The surface this nanobody covered on its target, an anti-sigma factor antagonist from Cyanophyceae, was a patch of loops bordered by helices. The loops offered a phenylalanine, a histidine and leucines to pack against, with an acidic aspartate close by.

Target sequence: MSTQILKIYQPATHLLSAADSDDLKGWVHASLQQGVHTLLLDLRNVLFMDSRGLALLLVAHKQAKKMGATLALCGVQEQVLMVLKLSNLHQLFPMYSSPEDYQTSVAS

Starting nanobody: QVQLVESGGGSVQPGESLRLSCQASGRLSSINLVAWYRQAPGKQRELVARIMNDGSTKYGDSAWGRFTISRDNTRNTVYLQMTSLNVEDTAVYYCNGIEVDPGNPLDPTEYWGRGTQVTVSS

Modelled complex:
Amino acid sequence: MSTQILKIYQPATHLLSAADSDDLKGWVHASLQQGVHTLLLDLRNVLFMDSRGLALLLVAHKQAKKMGATLALCGVQEQVLMVLKLSNLHQLFPMYSSPEDYQTSVAS
Amino acid sequence: QVQLVESGGGSVQPGESLRLSCQASGRLSSINLVAWYRQAPGKQRELVARIMNDGSTKYGDSAWGRFTISRDNTRNTVYLQMTSLNVEDTAVYYCNGIEVDPGNPLDPTEYWGRGTQVTVSS
Repeated sequence: MSTQILKIYQPATHLLSAADSDDLKGWVHASLQQGVHTLLLDLRNVLFMDSRGLALLLVAHKQAKKMGATLALCGVQEQVLMVLKLSNLHQLFPMYSSPEDYQTSVAS
Repeated sequence: QVQLVESGGGSVQPGESLRLSCQASGRLSSINLVAWYRQAPGKQRELVARIMNDGSTKYGDSAWGRFTISRDNTRNTVYLQMTSLNVEDTAVYYCNGIEVDPGNPLDPTEYWGRGTQVTVSS
């Protein structure tokens, strides 16, 4: 039996933007304080991302890396994926289809 | 620039119906997604329903089967028909819109209305 520290955050609205800043940053900070191994951002409700949302993802990525944790994404949809690929940033984030897919991929 | 204005809220008894309206000041057809959210005191905002420019819809768990979202581009209005209302539906209901400018498709614009109160009590 292994202990796995995973925190999942799911934005409730359809646009990942500056409006998510306080909630996302707070969740990242609190999760890292708990010694999290993986921060999983579930984007199933997120249909669009603007440049400020991309900046939030980059900040969260850098914060996780500094603390030895990984920021992973799941539920990434068409426009969000396009923004990540056009910005050449899609390789920074491990991607899964769902939280269940992530949990399956890391189980023995 | 678009403004979204909600109307149709009010006080009703359990089991009754209401229809909310969200009117856009600009062309509704240019807004790719319109959604209704609600927020009760002390609770997180939750999706009630959304409708895309192509007419496709999605409903939140609490609304499925009871609420219907529809879009009338000629009147620049999105409606939320709510039936079988109960006390747990008491909340401020917000209209939300997301517009993708063809000239800047990777930087969408978001609009929020000020909300309309729905109160269900006997």

Every structure and every shift in binding described here was computed, and none was checked by experiment. Residues are numbered sequentially along each chain, without an antibody numbering scheme.

At the start, all three of the binder's recognition loops, CDR1 to CDR3, met the target. Binder Leu33 and Ile98 lay against target His14 and Phe48, while binder Leu106 reached Val83 on a target helix. Each round altered the working design, meaning the best one so far.

## Round 1: Asp107

Proline in place of Asp107, in CDR3, was predicted to be severely damaging. The aspartate had sat near the like charge of target Asp50, but the variant could not be placed reliably on the target. Proline's backbone restrictions may have outweighed any relief from repulsion.

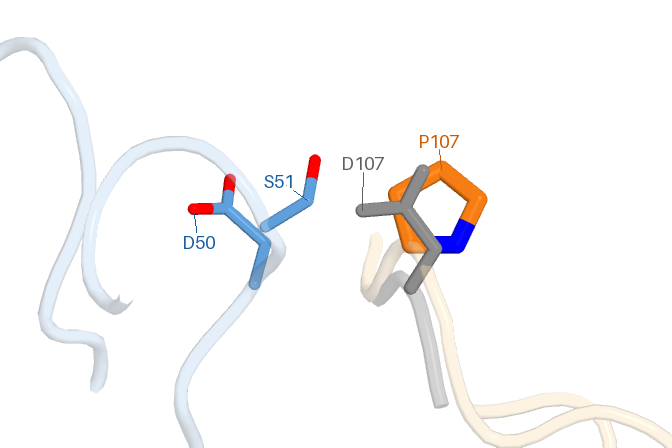
Proline (orange) in place of Asp107 (gray), with target Asp50 and Ser51 (blue). Here and below, any dashes link polar atoms that lie close in one sampled model; the text counts only contacts that most of the models share.

## Round 2: Leu33, Ile98, Val100 and Pro108

Glycine in place of Leu33, valine in place of Ile98, tryptophan in place of Val100 and phenylalanine in place of Pro108 together underperformed in silico. The binder shifted: Gly33 gave up the leucine's contacts with target His14 and Phe48, Trp100 reached target Glu78, Gln79 and Met82, and the framework left target Thr13. No single change could be blamed.

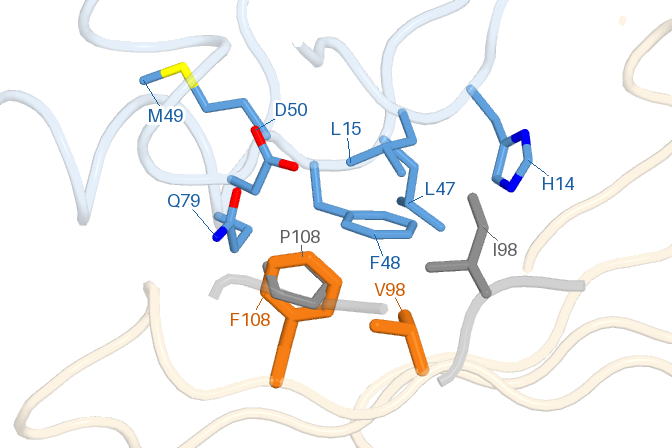
Phenylalanine in place of Pro108 and valine in place of Ile98, with target Leu47, Phe48 and Asp50.

## Round 3: Ile98

With methionine in place of Ile98, in CDR3, predicted affinity fell steeply. Isoleucine had nestled among target His14, Leu15 and Phe48, and no dependable complex emerged for the variant. A longer, more flexible chain may fit that spot poorly.

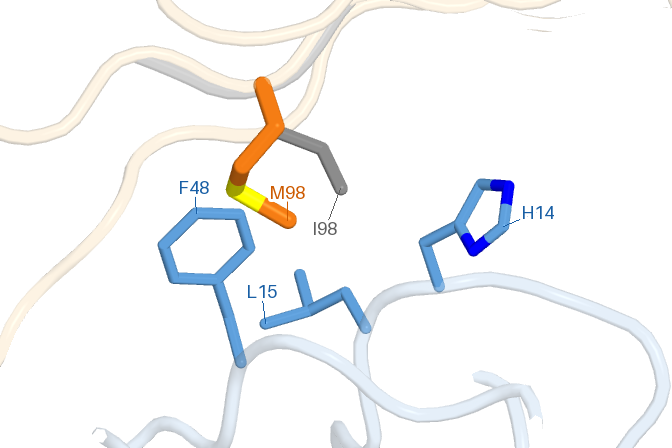
Methionine in place of Ile98, overlaid on the earlier pose, with target His14, Leu15 and Phe48.

## Round 4: Asp107

Arginine in place of Asp107 was predicted to be tolerated, with no advantage, so aspartate stayed. The like-charge pairing with target Asp50 vanished, but arginine found no lasting partner. Elsewhere, binder Lys58 gained a hydrogen bond to target Asn45, while binder Trp112 left target Thr13.

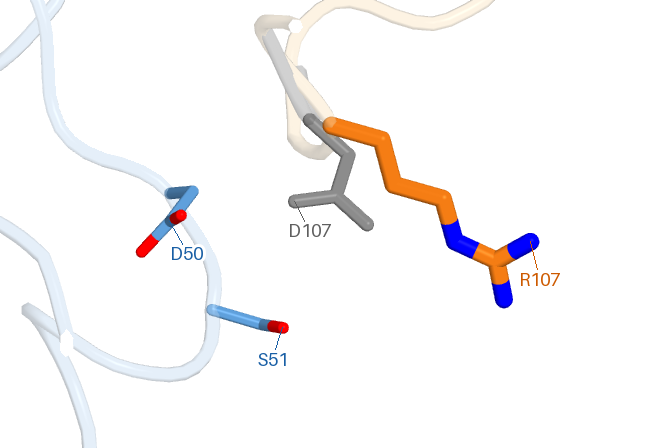
Arginine in place of Asp107, with target Asp50 and Ser51.

## Round 5: Leu33

Tyrosine in place of Leu33, in CDR1, was inferior by the score. The ring kept leucine's contacts with target His14 and Phe48 and added target Leu47, but binder Tyr37 and Trp112 lost touch with target Thr13. Its bulk may have nudged the framework away.

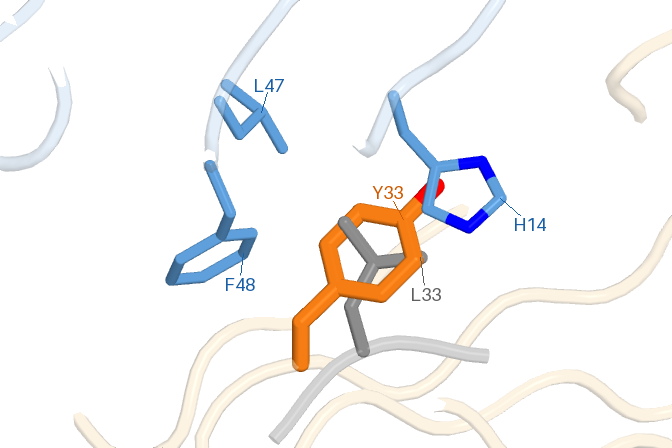
Tyrosine in place of Leu33, with target His14, Leu47 and Phe48.

## Round 6: Pro108

Alanine in place of Pro108, in CDR3, brought a predicted gain and entered the working design. Proline had touched target Leu15, Phe48, Met49 and Asp50, whereas alanine kept only Leu15. Binder Leu106 now met target Ser51, and binder Glu110 eased off target Leu15. Removing the rigid ring perhaps let the loop settle more comfortably.

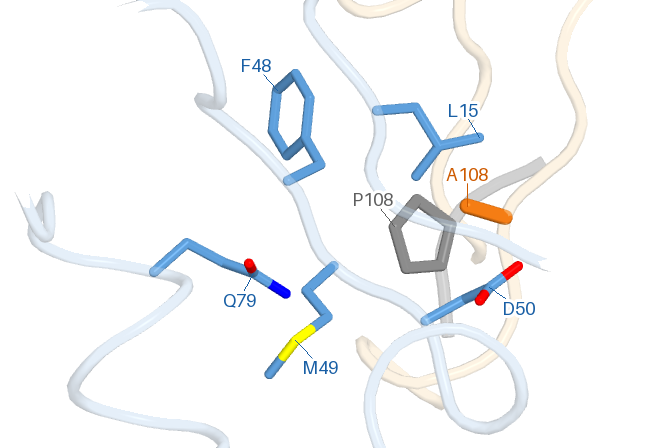
Alanine in place of Pro108, with target Leu15, Phe48, Met49 and Asp50.

## Round 7: Glu110

Proline in place of Glu110, late in CDR3, produced a predicted loss. Glutamate had only grazed target Thr13 and Leu15, while proline rested against Leu15. The closer contact apparently did not repay the lost charge or the stiffer backbone.

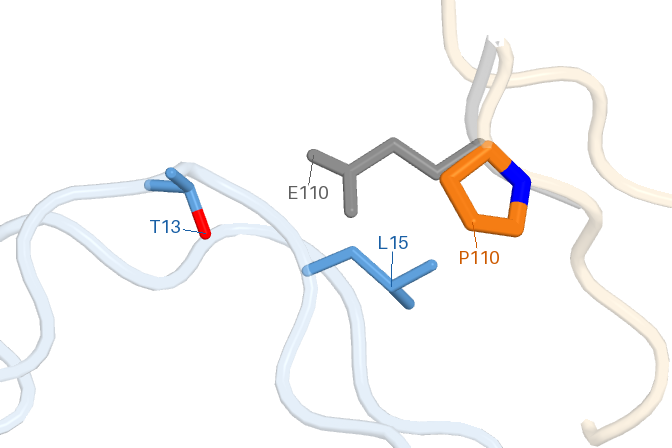
Proline in place of Glu110, with target Thr13 and Leu15.

## Round 8: Leu106

Predicted affinity rose with phenylalanine in place of Leu106, in CDR3, and the change was kept. The backbone hydrogen bond to target Ser51 and the contact with target Val83 survived, while packing moved from Ser51 to target Leu86 and Ser87. The broad ring probably covered this largely hydrophobic helix face better.

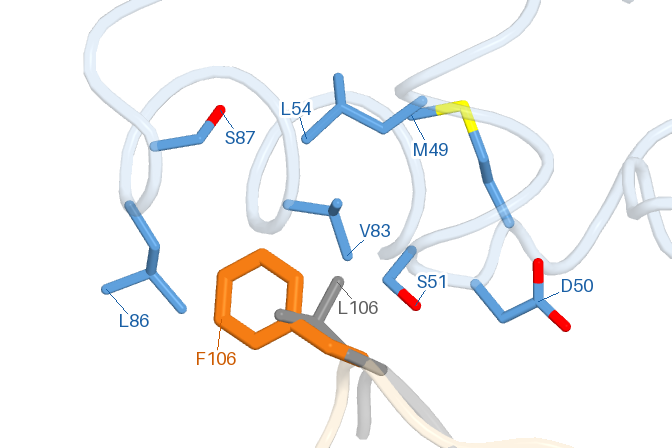
Phenylalanine in place of Leu106, with target Ser51, Val83, Leu86 and Ser87.

## Round 9: Leu33

Glutamine in place of Leu33 underperformed badly in silico. Leucine had lain against target His14 and Phe48, and the variant had no convincing binding arrangement. A polar amide is plausibly a poor substitute for hydrocarbon beside those rings.

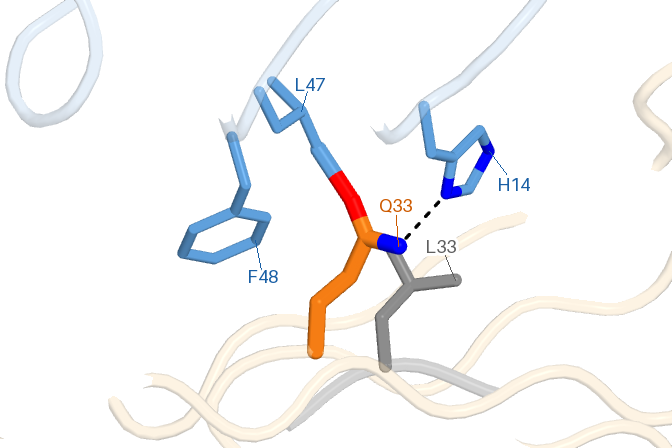
Glutamine in place of Leu33, with target His14, Leu47 and Phe48.

## Round 10: Glu110

Tyrosine in place of Glu110 caused a large predicted loss. Where glutamate had hardly made contact, tyrosine packed against target Leu15 and hydrogen-bonded to its backbone and to target Thr13. The binder's own Leu47 came away from target His14, but the contacts do not readily explain so large a drop.

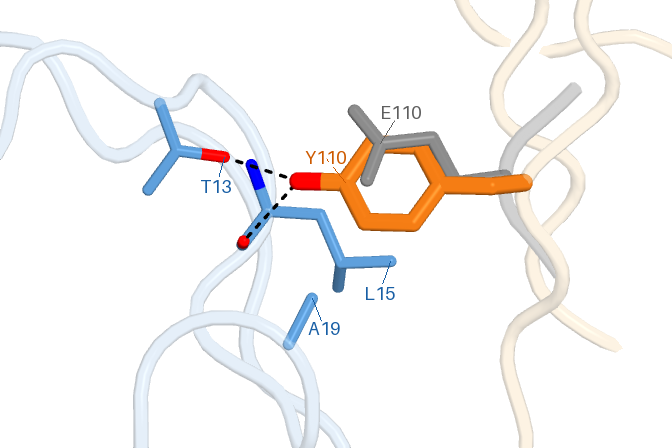
Tyrosine in place of Glu110, with target Thr13, Leu15 and Ala19.

## Round 11: Ser29

Alanine in place of Ser29, in CDR1, left predicted affinity essentially unchanged and was not adopted. Neither side chain made lasting contact with the target.

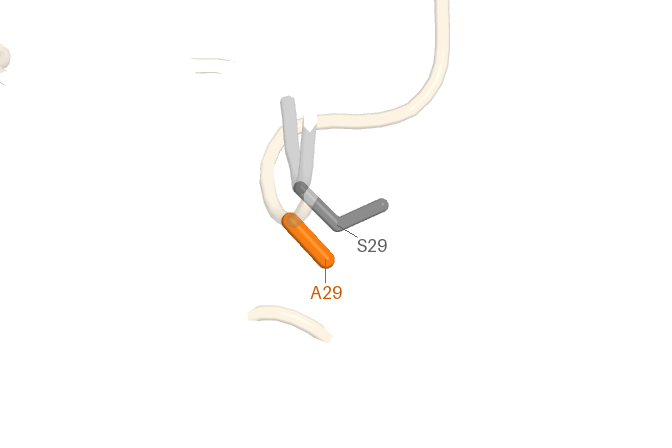
Alanine in place of Ser29, with no target residue near enough to show.

## Round 12: Arg50, Ile98, Val100 and Phe106

Threonine in place of Arg50, valine in place of Ile98, tryptophan in place of Val100 and isoleucine in place of Phe106 were jointly far inferior by the score. The original residues had spanned the site, from target His14 and Phe48 to the helix bearing Val83. With no trustworthy model of the variant complex, the cause stayed unresolved.

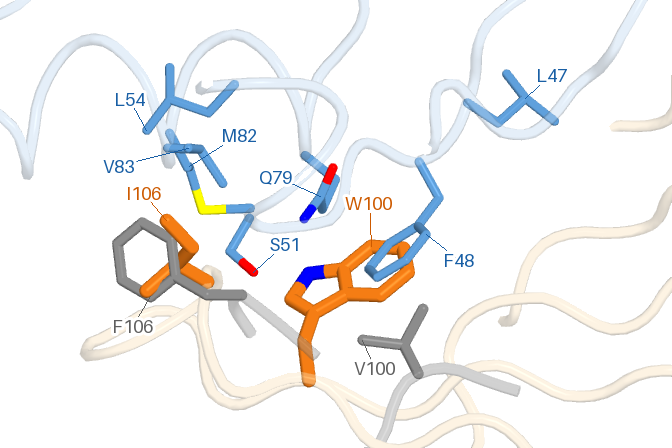
Isoleucine in place of Phe106 and tryptophan in place of Val100, with target Phe48, Ser51 and Val83.

## Round 13: Asn32, Arg50, Asp107 and Ala108

Phenylalanine in place of Asn32, glutamine in place of Arg50, asparagine in place of Asp107 and proline in place of Ala108 were predicted to be highly damaging as a set. Beforehand, Asn32 had touched target Phe48, Arg50 had lain along target His14 and Leu47, and the Ala108 backbone had hydrogen-bonded to target Arg52. The variant's placement was too uncertain to show what survived.

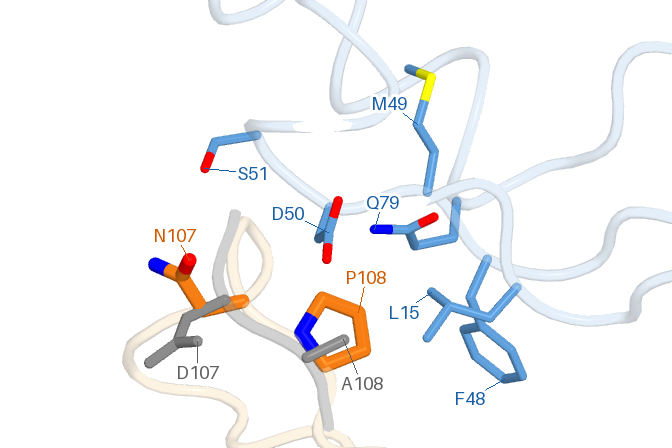
Proline in place of Ala108 and asparagine in place of Asp107, with target Leu15, Phe48 and Asp50.

## Round 14: Ser29, Glu99, Asp107 and Thr109

Alanine in place of Ser29, arginine in place of both Glu99 and Asp107, and serine in place of Thr109 outperformed the working design in silico, and all were carried forward. Arg107 only brushed target Asp50, as aspartate had, and the other positions stayed free of lasting contact. Binder Pro105 newly met target Leu86.

A less negative CDR3 may have suited the surroundings of target Asp50. Still, Ala29 and Arg107 had each been neutral alone, and no one change could take the credit.

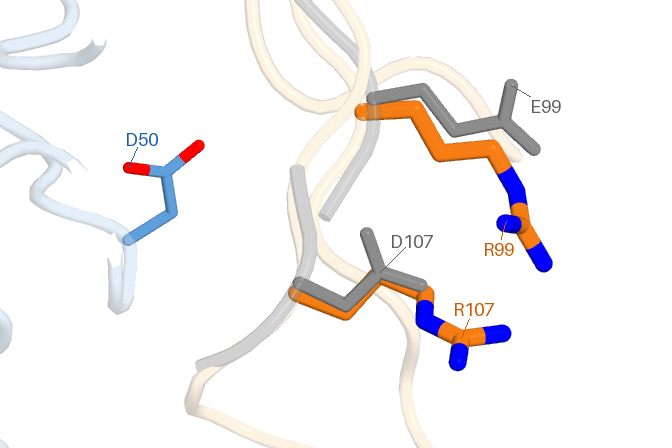
Arginine in place of Asp107 and of Glu99, with target Asp50.

## Round 15: Ala108

With proline in place of Ala108, predicted affinity fell sharply. Proline regained target Phe48, Met49 and Asp50, but binder Ile98 lost target Leu15 and binder Pro105 lost target Leu86. This mirrored round 6, suggesting that proline made its contacts at the expense of the surrounding loop.

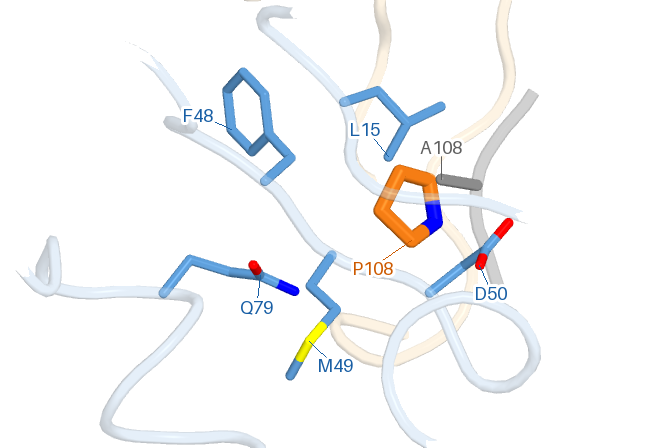
Proline in place of Ala108, with target Leu15, Phe48, Met49 and Asp50.

## Round 16: Arg107

Lysine in place of Arg107 was about level by the score, so arginine remained. Both positive side chains merely skimmed target Asp50, consistent with a position that made no specific pairing.

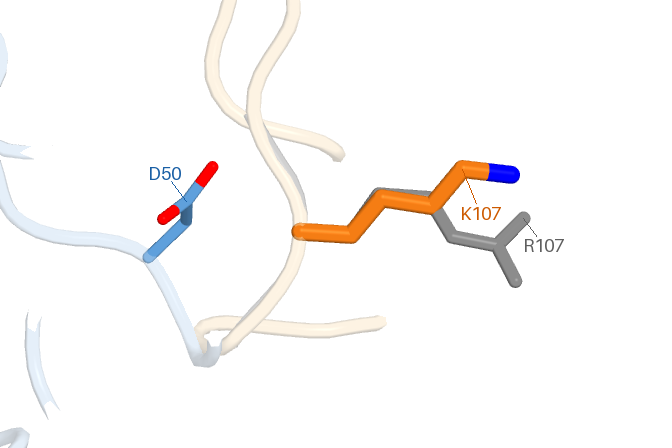
Lysine in place of Arg107, with target Asp50.

## Round 17: Arg50, Ile98, Val100 and Phe106

Phenylalanine in place of both Arg50 and Val100, methionine in place of Ile98 and glutamine in place of Phe106 led to a heavy predicted loss. The binder sat differently, with Phe100 taking over target Val83, Leu86 and Ser87. The hydrogen bonds from binder position 50 to target His14 and from position 106 to target Ser51 were gone. These effects could not be separated.

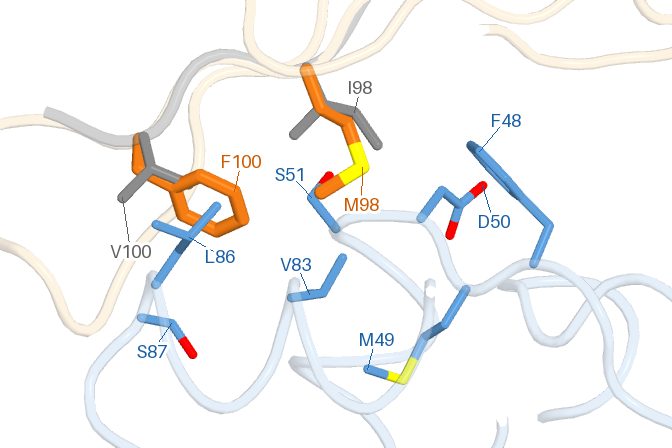
Methionine in place of Ile98 and phenylalanine in place of Val100, with the old binder overlaid on the new pose beside target Phe48, Ser51 and Val83.

## Round 18: Asn32, Met52, Pro105 and Ala108

Tryptophan in place of Asn32, tyrosine in place of Met52, valine in place of Pro105 and methionine in place of Ala108 underperformed by a wide margin in silico. The old residues had touched target Leu15, Leu47, Phe48 and Leu86, and the Pro105 backbone had hydrogen-bonded to target Gln79. Added bulk may have crowded the interface, though there was no reliable complex to inspect.

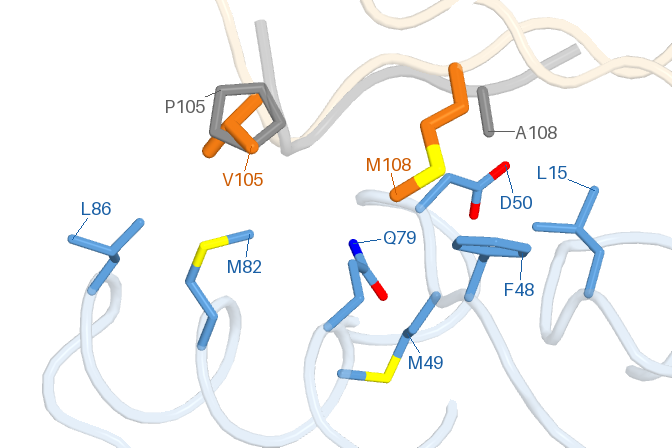
Valine in place of Pro105 and methionine in place of Ala108, with target Leu15, Gln79 and Leu86.

## Round 19: Asp101

Proline in place of Asp101, in CDR3, was predicted to be damaging, and aspartate stayed. Neither residue steadily touched the target, so contacts offer no explanation, although an altered loop shape is possible.

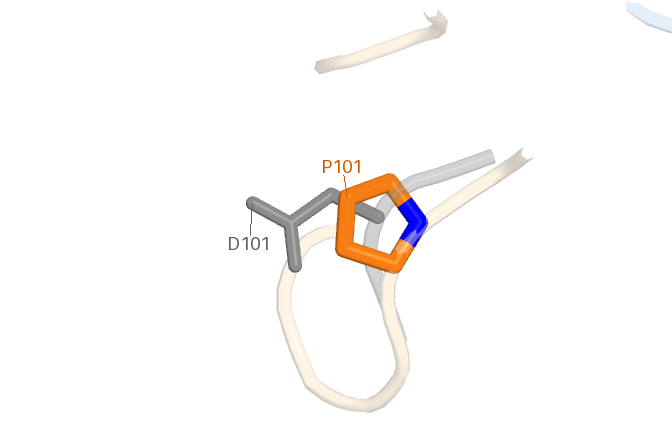
Proline in place of Asp101, with no target residue near enough to show.

## What the target wants

The best design was the one from round 14, carrying Ala29, Arg99, Phe106, Arg107, Ala108 and Ser109. It far outperformed the starting nanobody in silico, and its interface was modelled with moderate confidence.

Final nanobody: QVQLVESGGGSVQPGESLRLSCQASGRLASINLVAWYRQAPGKQRELVARIMNDGSTKYGDSAWGRFTISRDNTRNTVYLQMTSLNVEDTAVYYCNGIRVDPGNPFRASEYWGRGTQVTVSS

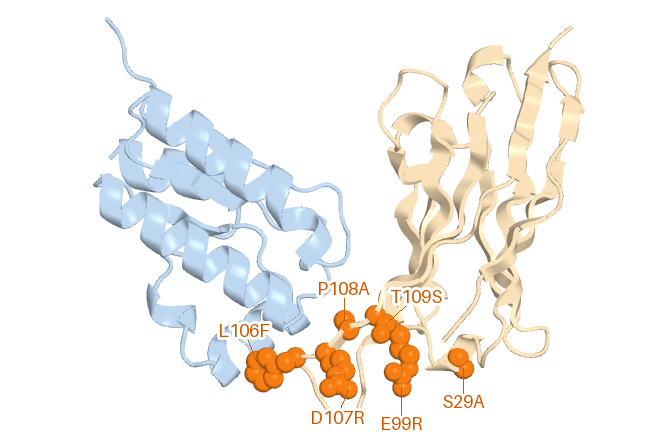
The final complex, with the target pale blue, the binder pale orange and side chains that differ from the start as orange spheres.

The predictions favored a snug hydrophobic fit around target His14, Leu15 and Phe48, supplied by branched side chains at binder Leu33 and Ile98. Binder Asn32, Met52 and Val100 also lined target Phe48, and binder Tyr37 and Arg50 hydrogen-bonded to target His14, though none of these was tested alone. In CDR3, they favored an aromatic ring at 106 against target Val83, Leu86 and Ser87, with its backbone bonded to target Ser51, and a small alanine at 108. Position 107 accepted either charge, and a more positive loop was favored only as part of a combined change.

They argued against tyrosine or glutamine at binder position 33, methionine at 98, tyrosine at 110, proline at 101, 107, 108 or 110, and replacing several contact residues at once. Extra contacts at one residue were a poor guide to predicted affinity, especially when other parts of the binder lost theirs.